User: The target is a DUF2187 domain-containing protein from Lactobacillaceae, and the site mixes acidic side chains with greasy methionines and leucines. How can a nanobody cover the greasy parts without stranding the charges?

Target: MSELIPQECDVVILKTGERVGLMDQLDETHFLPDYGVETPEQEEKTMAMMPISIDDIEKVVYRPKGTLK

Starting nanobody: QVQLQESGGGLVQAGGSLRLSCAASGRTSSLKAMGWFRQAPGKEREFVAAVIFSTGRTYYADSVKGRFTISRDNAKNTVFLQMNSLKPEDTAVYYCAGRGVEYYGGSWRVVDYWGKGTQVTVSS

Here is the predicted structure of the unmutated complex.
Amino acid sequence: MSELIPQECDVVILKTGERVGLMDQLDETHFLPDYGVETPEQEEKTMAMMPISIDDIEKVVYRPKGTLK
Amino acid sequence: QVQLQESGGGLVQAGGSLRLSCAASGRTSSLKAMGWFRQAPGKEREFVAAVIFSTGRTYYADSVKGRFTISRDNAKNTVFLQMNSLKPEDTAVYYCAGRGVEYYGGSWRVVDYWGKGTQVTVSS
Repeated sequence: MSELIPQECDVVILKTGERVGLMDQLDETHFLPDYGVETPEQEEKTMAMMPISIDDIEKVVYRPKGTLK
Repeated sequence: QVQLQESGGGLVQAGGSLRLSCAASGRTSSLKAMGWFRQAPGKEREFVAAVIFSTGRTYYADSVKGRFTISRDNAKNTVFLQMNSLKPEDTAVYYCAGRGVEYYGGSWRVVDYWGKGTQVTVSS
């Protein structure tokens, strides 16, 4: 049973298949995505600061350094 | 609303250095990135450098890589552009830019802010 709720600093897979980091959490359901730095296209998309919705996220695949809860 | 104010421009000989500063004031909590653009006479405004606040990641135009460094003072919403090994081709008006993400009209929106610009002149 996988029910991680996406949060700031998570790495997620979007429904588009893209792997992104969640840079900033704007509200309970909106985030700024980090597309990475390997290509100029990824840098441009990151710098565009276009918000994504939690509904655009397929799953959380990595949560950095656990704050134990 | 955010105001941006540049300082540090001036006249310098080729091979020299300058440090530009940009201070942000107002509703700065909405700012997510700051950076620099420049415009030479008769040319379109071009990107120089930027920093993303949440990650600290920096970006540079190819023409300035290895010579210019952008940095940020987190405590004061101020960014700096250290310009080394200056060339006559770097002569331009340098504009501070900020990119904010703000909620209004039922959605999150990208808003860009611009300073008034500061002149940098590199003599040969």

Expert: We can explore that through mutations. All effects on binding here are inferred from computed structures of the complex and their ratings, not measured. Numbering is sequential along each chain, not an antibody scheme. Mutated residues belong to the nanobody, and the residues they touch belong to the target.

User: What about S54->Y, V101->L and W108->Y together? In CDR2, S54 hydrogen-bonds to D24. In CDR3, V101 touches L26 and L32, while W108 covers L26, D27, H30 and P51 and hydrogen-bonds to D27.

Expert: This candidate underperforms the start in silico. Y54 trades the D24 hydrogen bond for one to E8, L101 adds P51, and Y108 adds a bond to L26's backbone. The trade may be costly, but no mutation is isolated.

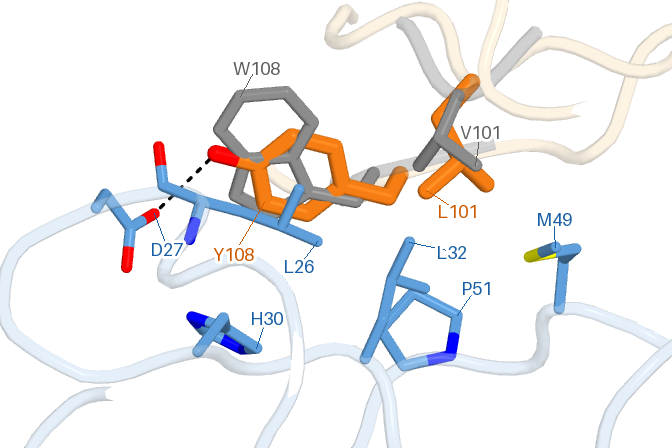
W108->Y and V101->L near target L26, D27, L32 and P51, with old side chains gray, new ones orange and target residues blue. Throughout, dashed lines are the polar contacts of just the one model drawn; some don't hold up in repeat predictions, and the text doesn't count them.

User: And K32->R, R99->G and W108->F? K32, in CDR1, forms a salt bridge with D24 and touches L32 and M49. R99, in CDR3, meets M49 and hydrogen-bonds to M47's backbone.

Expert: The calculation strongly disfavors it, and finds no reliable binding arrangement. Glycine removes a whole side chain and phenylalanine cannot hydrogen-bond to D27, but the cause is uncertain.

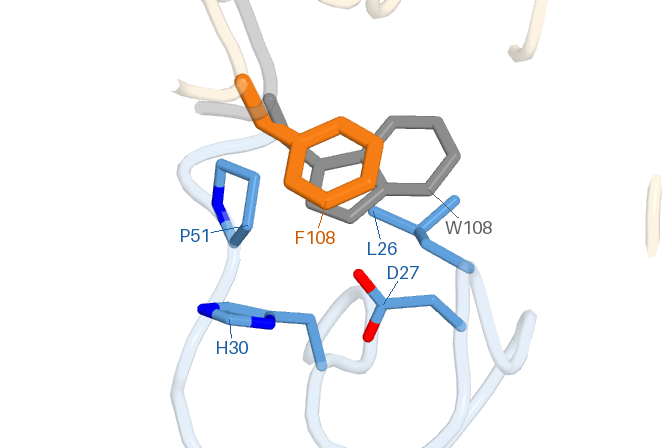
W108->F beside target L26, D27, H30 and P51.

User: How about S54->R, R57->W and R99->F? R57, in CDR2, pairs with D34 and lies against V37.

Expert: It ranks lower than the start, with too uncertain a placement to read contacts. Losing two arginines at an acidic site might outweigh gaining one elsewhere.

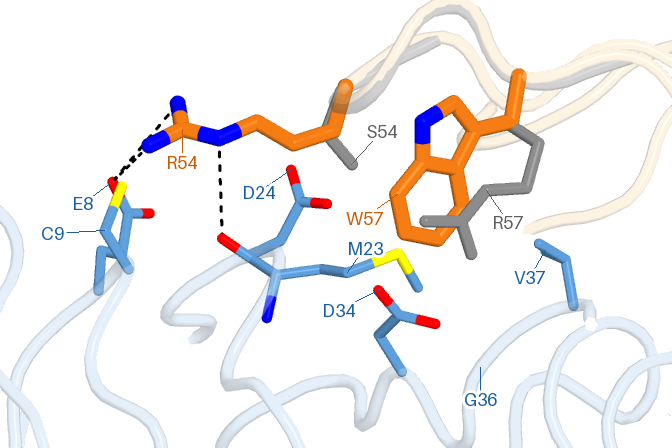
S54->R and R57->W near target M23, D24, D34 and V37.

User: A50, in CDR2, only grazes M47. What does A50->M do?

Expert: It gives a better predicted binder, now the running best. The new methionine rests against M47, probably filling spare room, although I52 loses M47 and V110 loses M49.

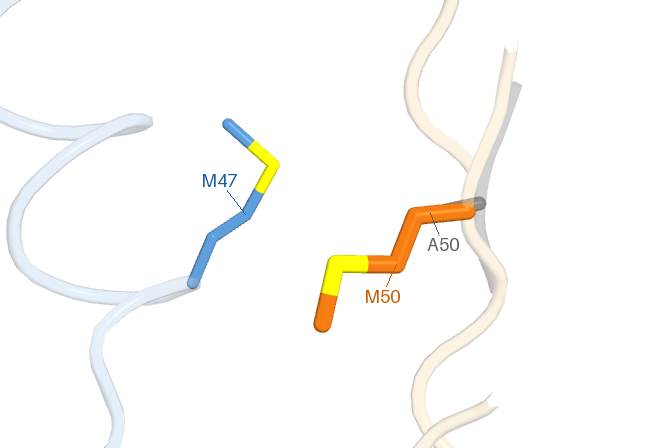
A50->M beside target M47.

User: Next is T55->I, also in CDR2, where threonine touches M23.

Expert: This far outperforms the running best in silico and is carried forward. Isoleucine touches the same M23, so the likely gain is a better chemical match, with hydrocarbon replacing a hydroxyl beside a greasy side chain.

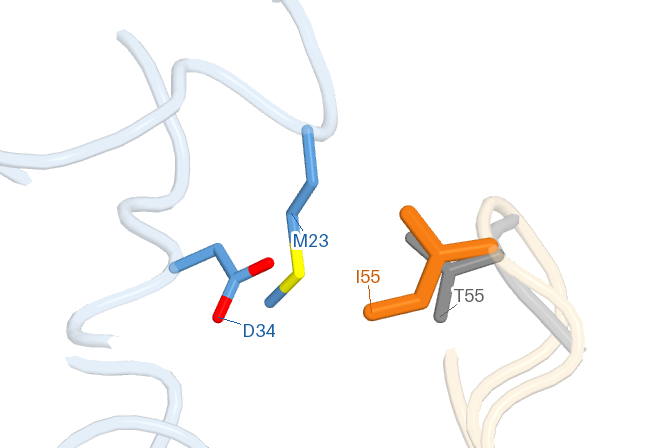
T55->I near target M23 and D34.

User: What about A33->L, Y59->P and the reversal M50->A? A33, in CDR1, touches M49; Y59, in CDR2, touches E43 and M47; the nanobody's M50 touches M47.

Expert: The calculation favors this set, making it the running best. L33 reaches both M47 and M49, P59 keeps tyrosine's partners, and A50 again just grazes M47. I52 shifts from M49 to M47, and R57 gains a salt bridge with E43. Leucine may take over covering M47, but credit cannot be divided.

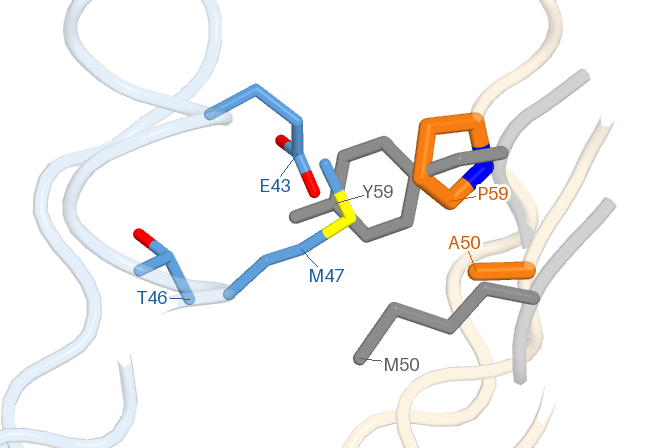
Y59->P and M50->A near target E43, T46 and M47.

User: With L33 against M47 and M49, how does L33->W fare?

Expert: It is a poorer predicted binder. Tryptophan keeps both methionines and hydrogen-bonds to M47's backbone, but I52 loses M23 and P59 loses M47. Its bulk probably displaces its neighbors.

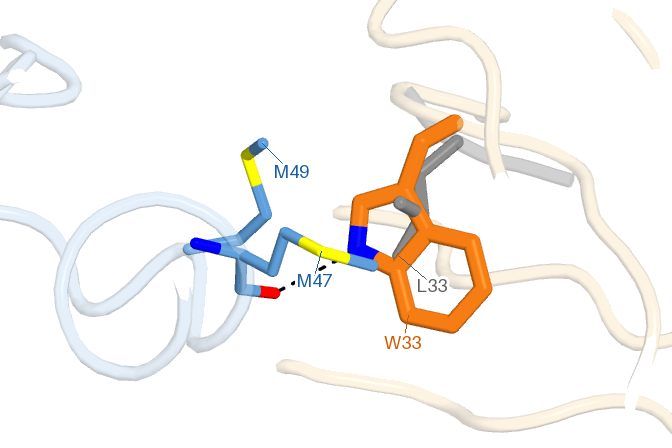
L33->W beside target M47 and M49.

User: Consider I55->F, R57->L and R99->Y. I55 touches M23, R57 pairs with D34 and E43, and R99 now meets A48 as well as M47 and M49.

Expert: By the model, this is much less likely to bind. F55 spreads across C9, L22, M23 and D34, but L57 keeps only V37, and Y99 only M49. The lost salt bridges are a plausible cause, though not an isolated one.

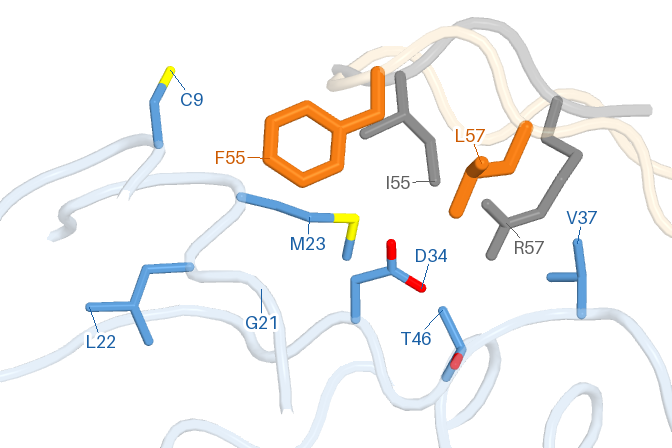
R57->L and I55->F near target C9, L22, M23, D34 and V37.

User: What about R57->K alone, at that position between D34 and E43?

Expert: It ranks lower. Lysine retains D34 and V37 but misses E43, suggesting that arginine's longer reach and broad charged tip help it span both acids.

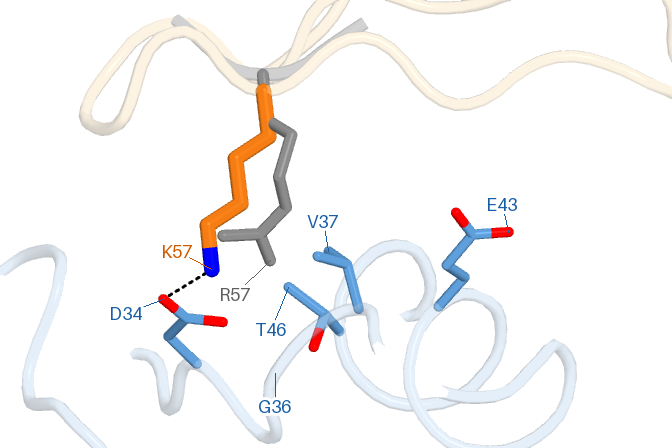
R57->K near target D34, V37 and E43.

User: And R99->K, where arginine hydrogen-bonds to M47's backbone and touches A48 and M49?

Expert: The ranking is essentially unchanged, so R99 stays. Lysine lies along all three residues without the hydrogen bond, which therefore seems dispensable when a long, positive side chain remains.

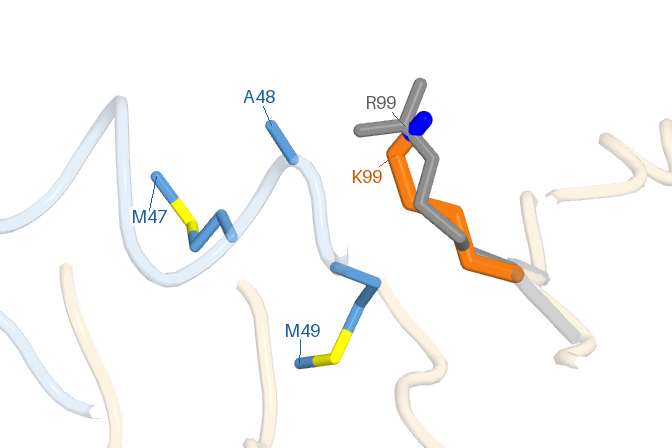
R99->K beside target M47, A48 and M49.

User: K32 pairs with D24 and touches the target's L32 and M49. What happens with K32->Y?

Expert: The candidate underperforms badly in silico, and the model cannot place it reliably. A rigid, neutral ring may fit poorly where a flexible, positive chain lay.

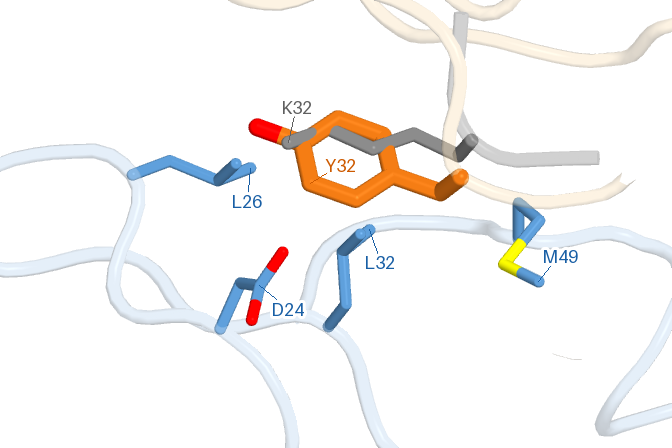
K32->Y near target D24, L26, L32 and M49.

User: How about W108->E, replacing the ring over L26, D27, H30 and P51?

Expert: It is a far poorer predicted binder, with no trustworthy docking. Glutamate presumably leaves that patch uncovered and repels D27.

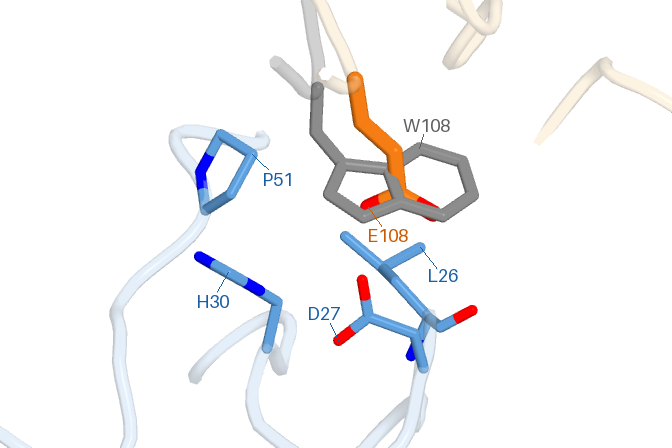
W108->E, laid onto the earlier design's pose, near target L26, D27, H30 and P51.

User: What of L33->G, I52->L and R99->L? I52, in CDR2, touches M23 and M47, while L33 and R99 both meet M47 and M49.

Expert: These together rank far lower. G33 makes no stable contact, L52 keeps only M47, and L99 only M49. Thinner coverage of the methionines probably contributes, though no single mutation can be blamed.

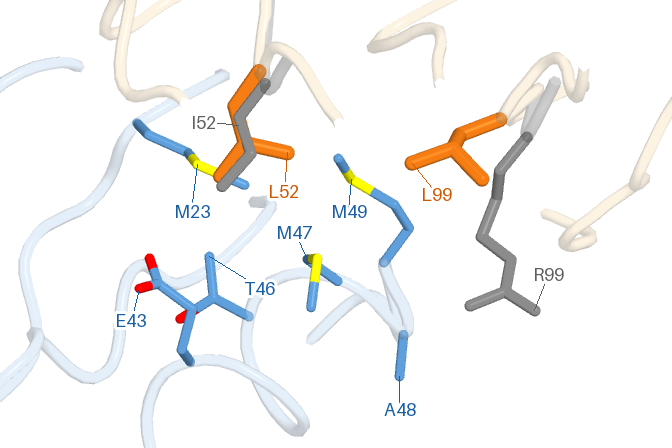
I52->L and R99->L near target M23, M47, A48 and M49.

User: And I52->F alone, between M23 and M47?

Expert: The calculation disfavors it. Phenylalanine leaves M23 for T46, M47 and M49, while P59 loses M47 and S54 loses a hydrogen bond it had to M23's backbone. The ring may disturb how CDR2 sits.

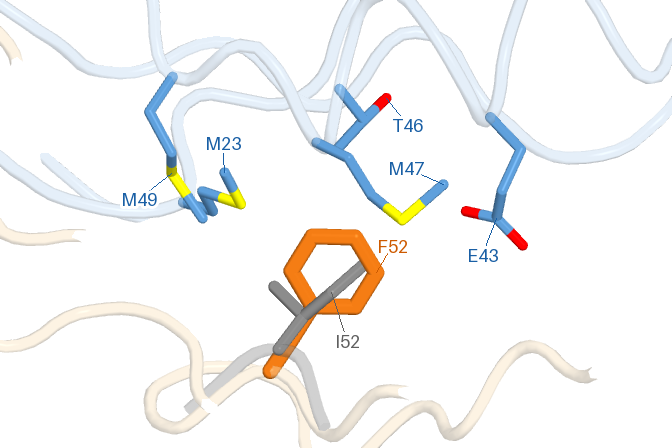
I52->F near target M23, T46, M47 and M49.

User: What does I55->V do against M23?

Expert: It performs about equally in silico, and I55 stays. Valine still touches M23. Since it is roughly threonine's size, the earlier gain here probably reflects nonpolar character more than length.

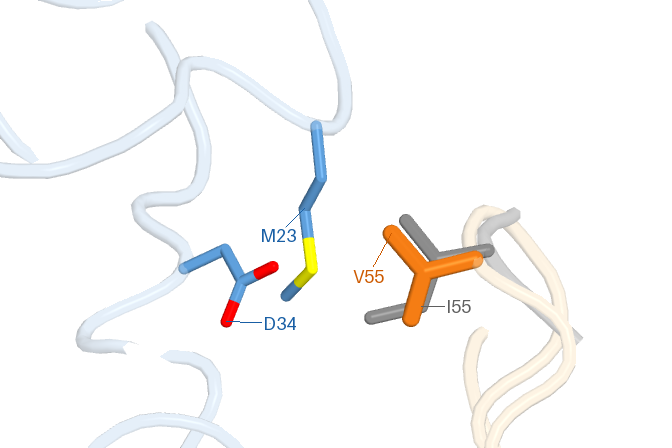
I55->V near target M23 and D34.

User: How does K32->S fare, given lysine's contacts with D24, L32 and M49?

Expert: It is less likely to bind, by the model. Serine keeps only M49, and S54 loses its bond to M23's backbone. Both charge and reach are gone, and either could matter.

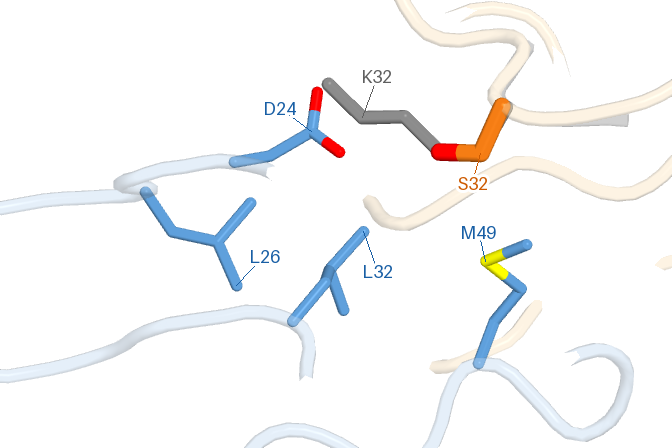
K32->S near target D24, L32 and M49.

User: And K32->R by itself, facing those same residues?

Expert: It ranks about level, so K32 stays. Arginine touches the target's L32 and M49 without the D24 salt bridge. A long, flexible, positive chain thus seems to matter more than that exact pairing.

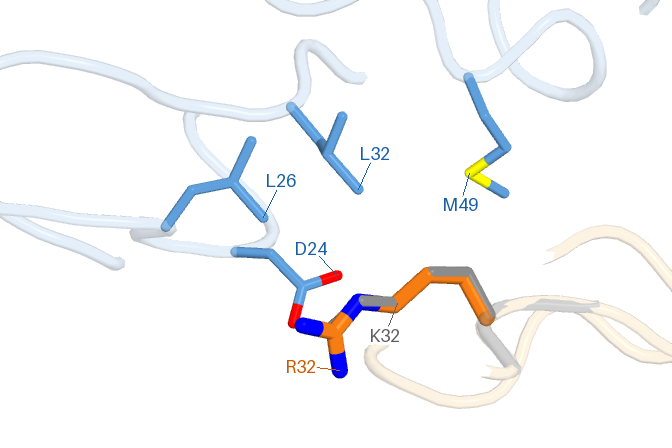
K32->R near target D24, L32 and M49.

User: Which candidate is best overall?

Expert: The one carrying A33->L, T55->I and Y59->P, with alanine restored at position 50. It is a far better predicted binder than the start, and its interface is modelled with confidence.

Final nanobody: QVQLQESGGGLVQAGGSLRLSCAASGRTSSLKLMGWFRQAPGKEREFVAAVIFSIGRTPYADSVKGRFTISRDNAKNTVFLQMNSLKPEDTAVYYCAGRGVEYYGGSWRVVDYWGKGTQVTVSS

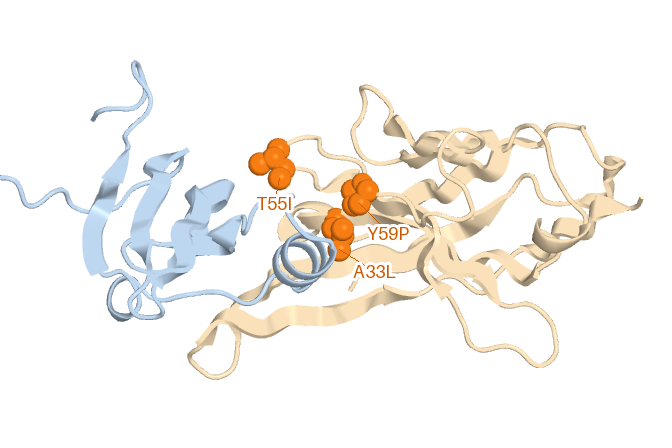
The whole final complex, with the target pale blue, the nanobody pale orange and side chains that differ from the start as orange spheres.

User: So what does this target want from a binder?

Expert: The predictions favor moderately sized nonpolar side chains against its methionines: leucine at nanobody position 33 for M47 and M49, isoleucine at 52 for M23 and M47, and isoleucine or valine at 55 for M23. Proline at 59 accompanies these, though its own effect is not isolated.

Around that core, they favor arginine at 57 to span D34 and E43, and lysine or arginine at 32 and 99. The nanobody's S54 supplies hydrogen bonds to M23's backbone and D24, and its W108 covers L26, D27, H30 and P51.

They argue against aromatic rings at 32, 33 or 52, serine at 32, threonine at 55, lysine at 57 and an acid at 108. Extra contacts from one side chain can come at the expense of its neighbors' fit.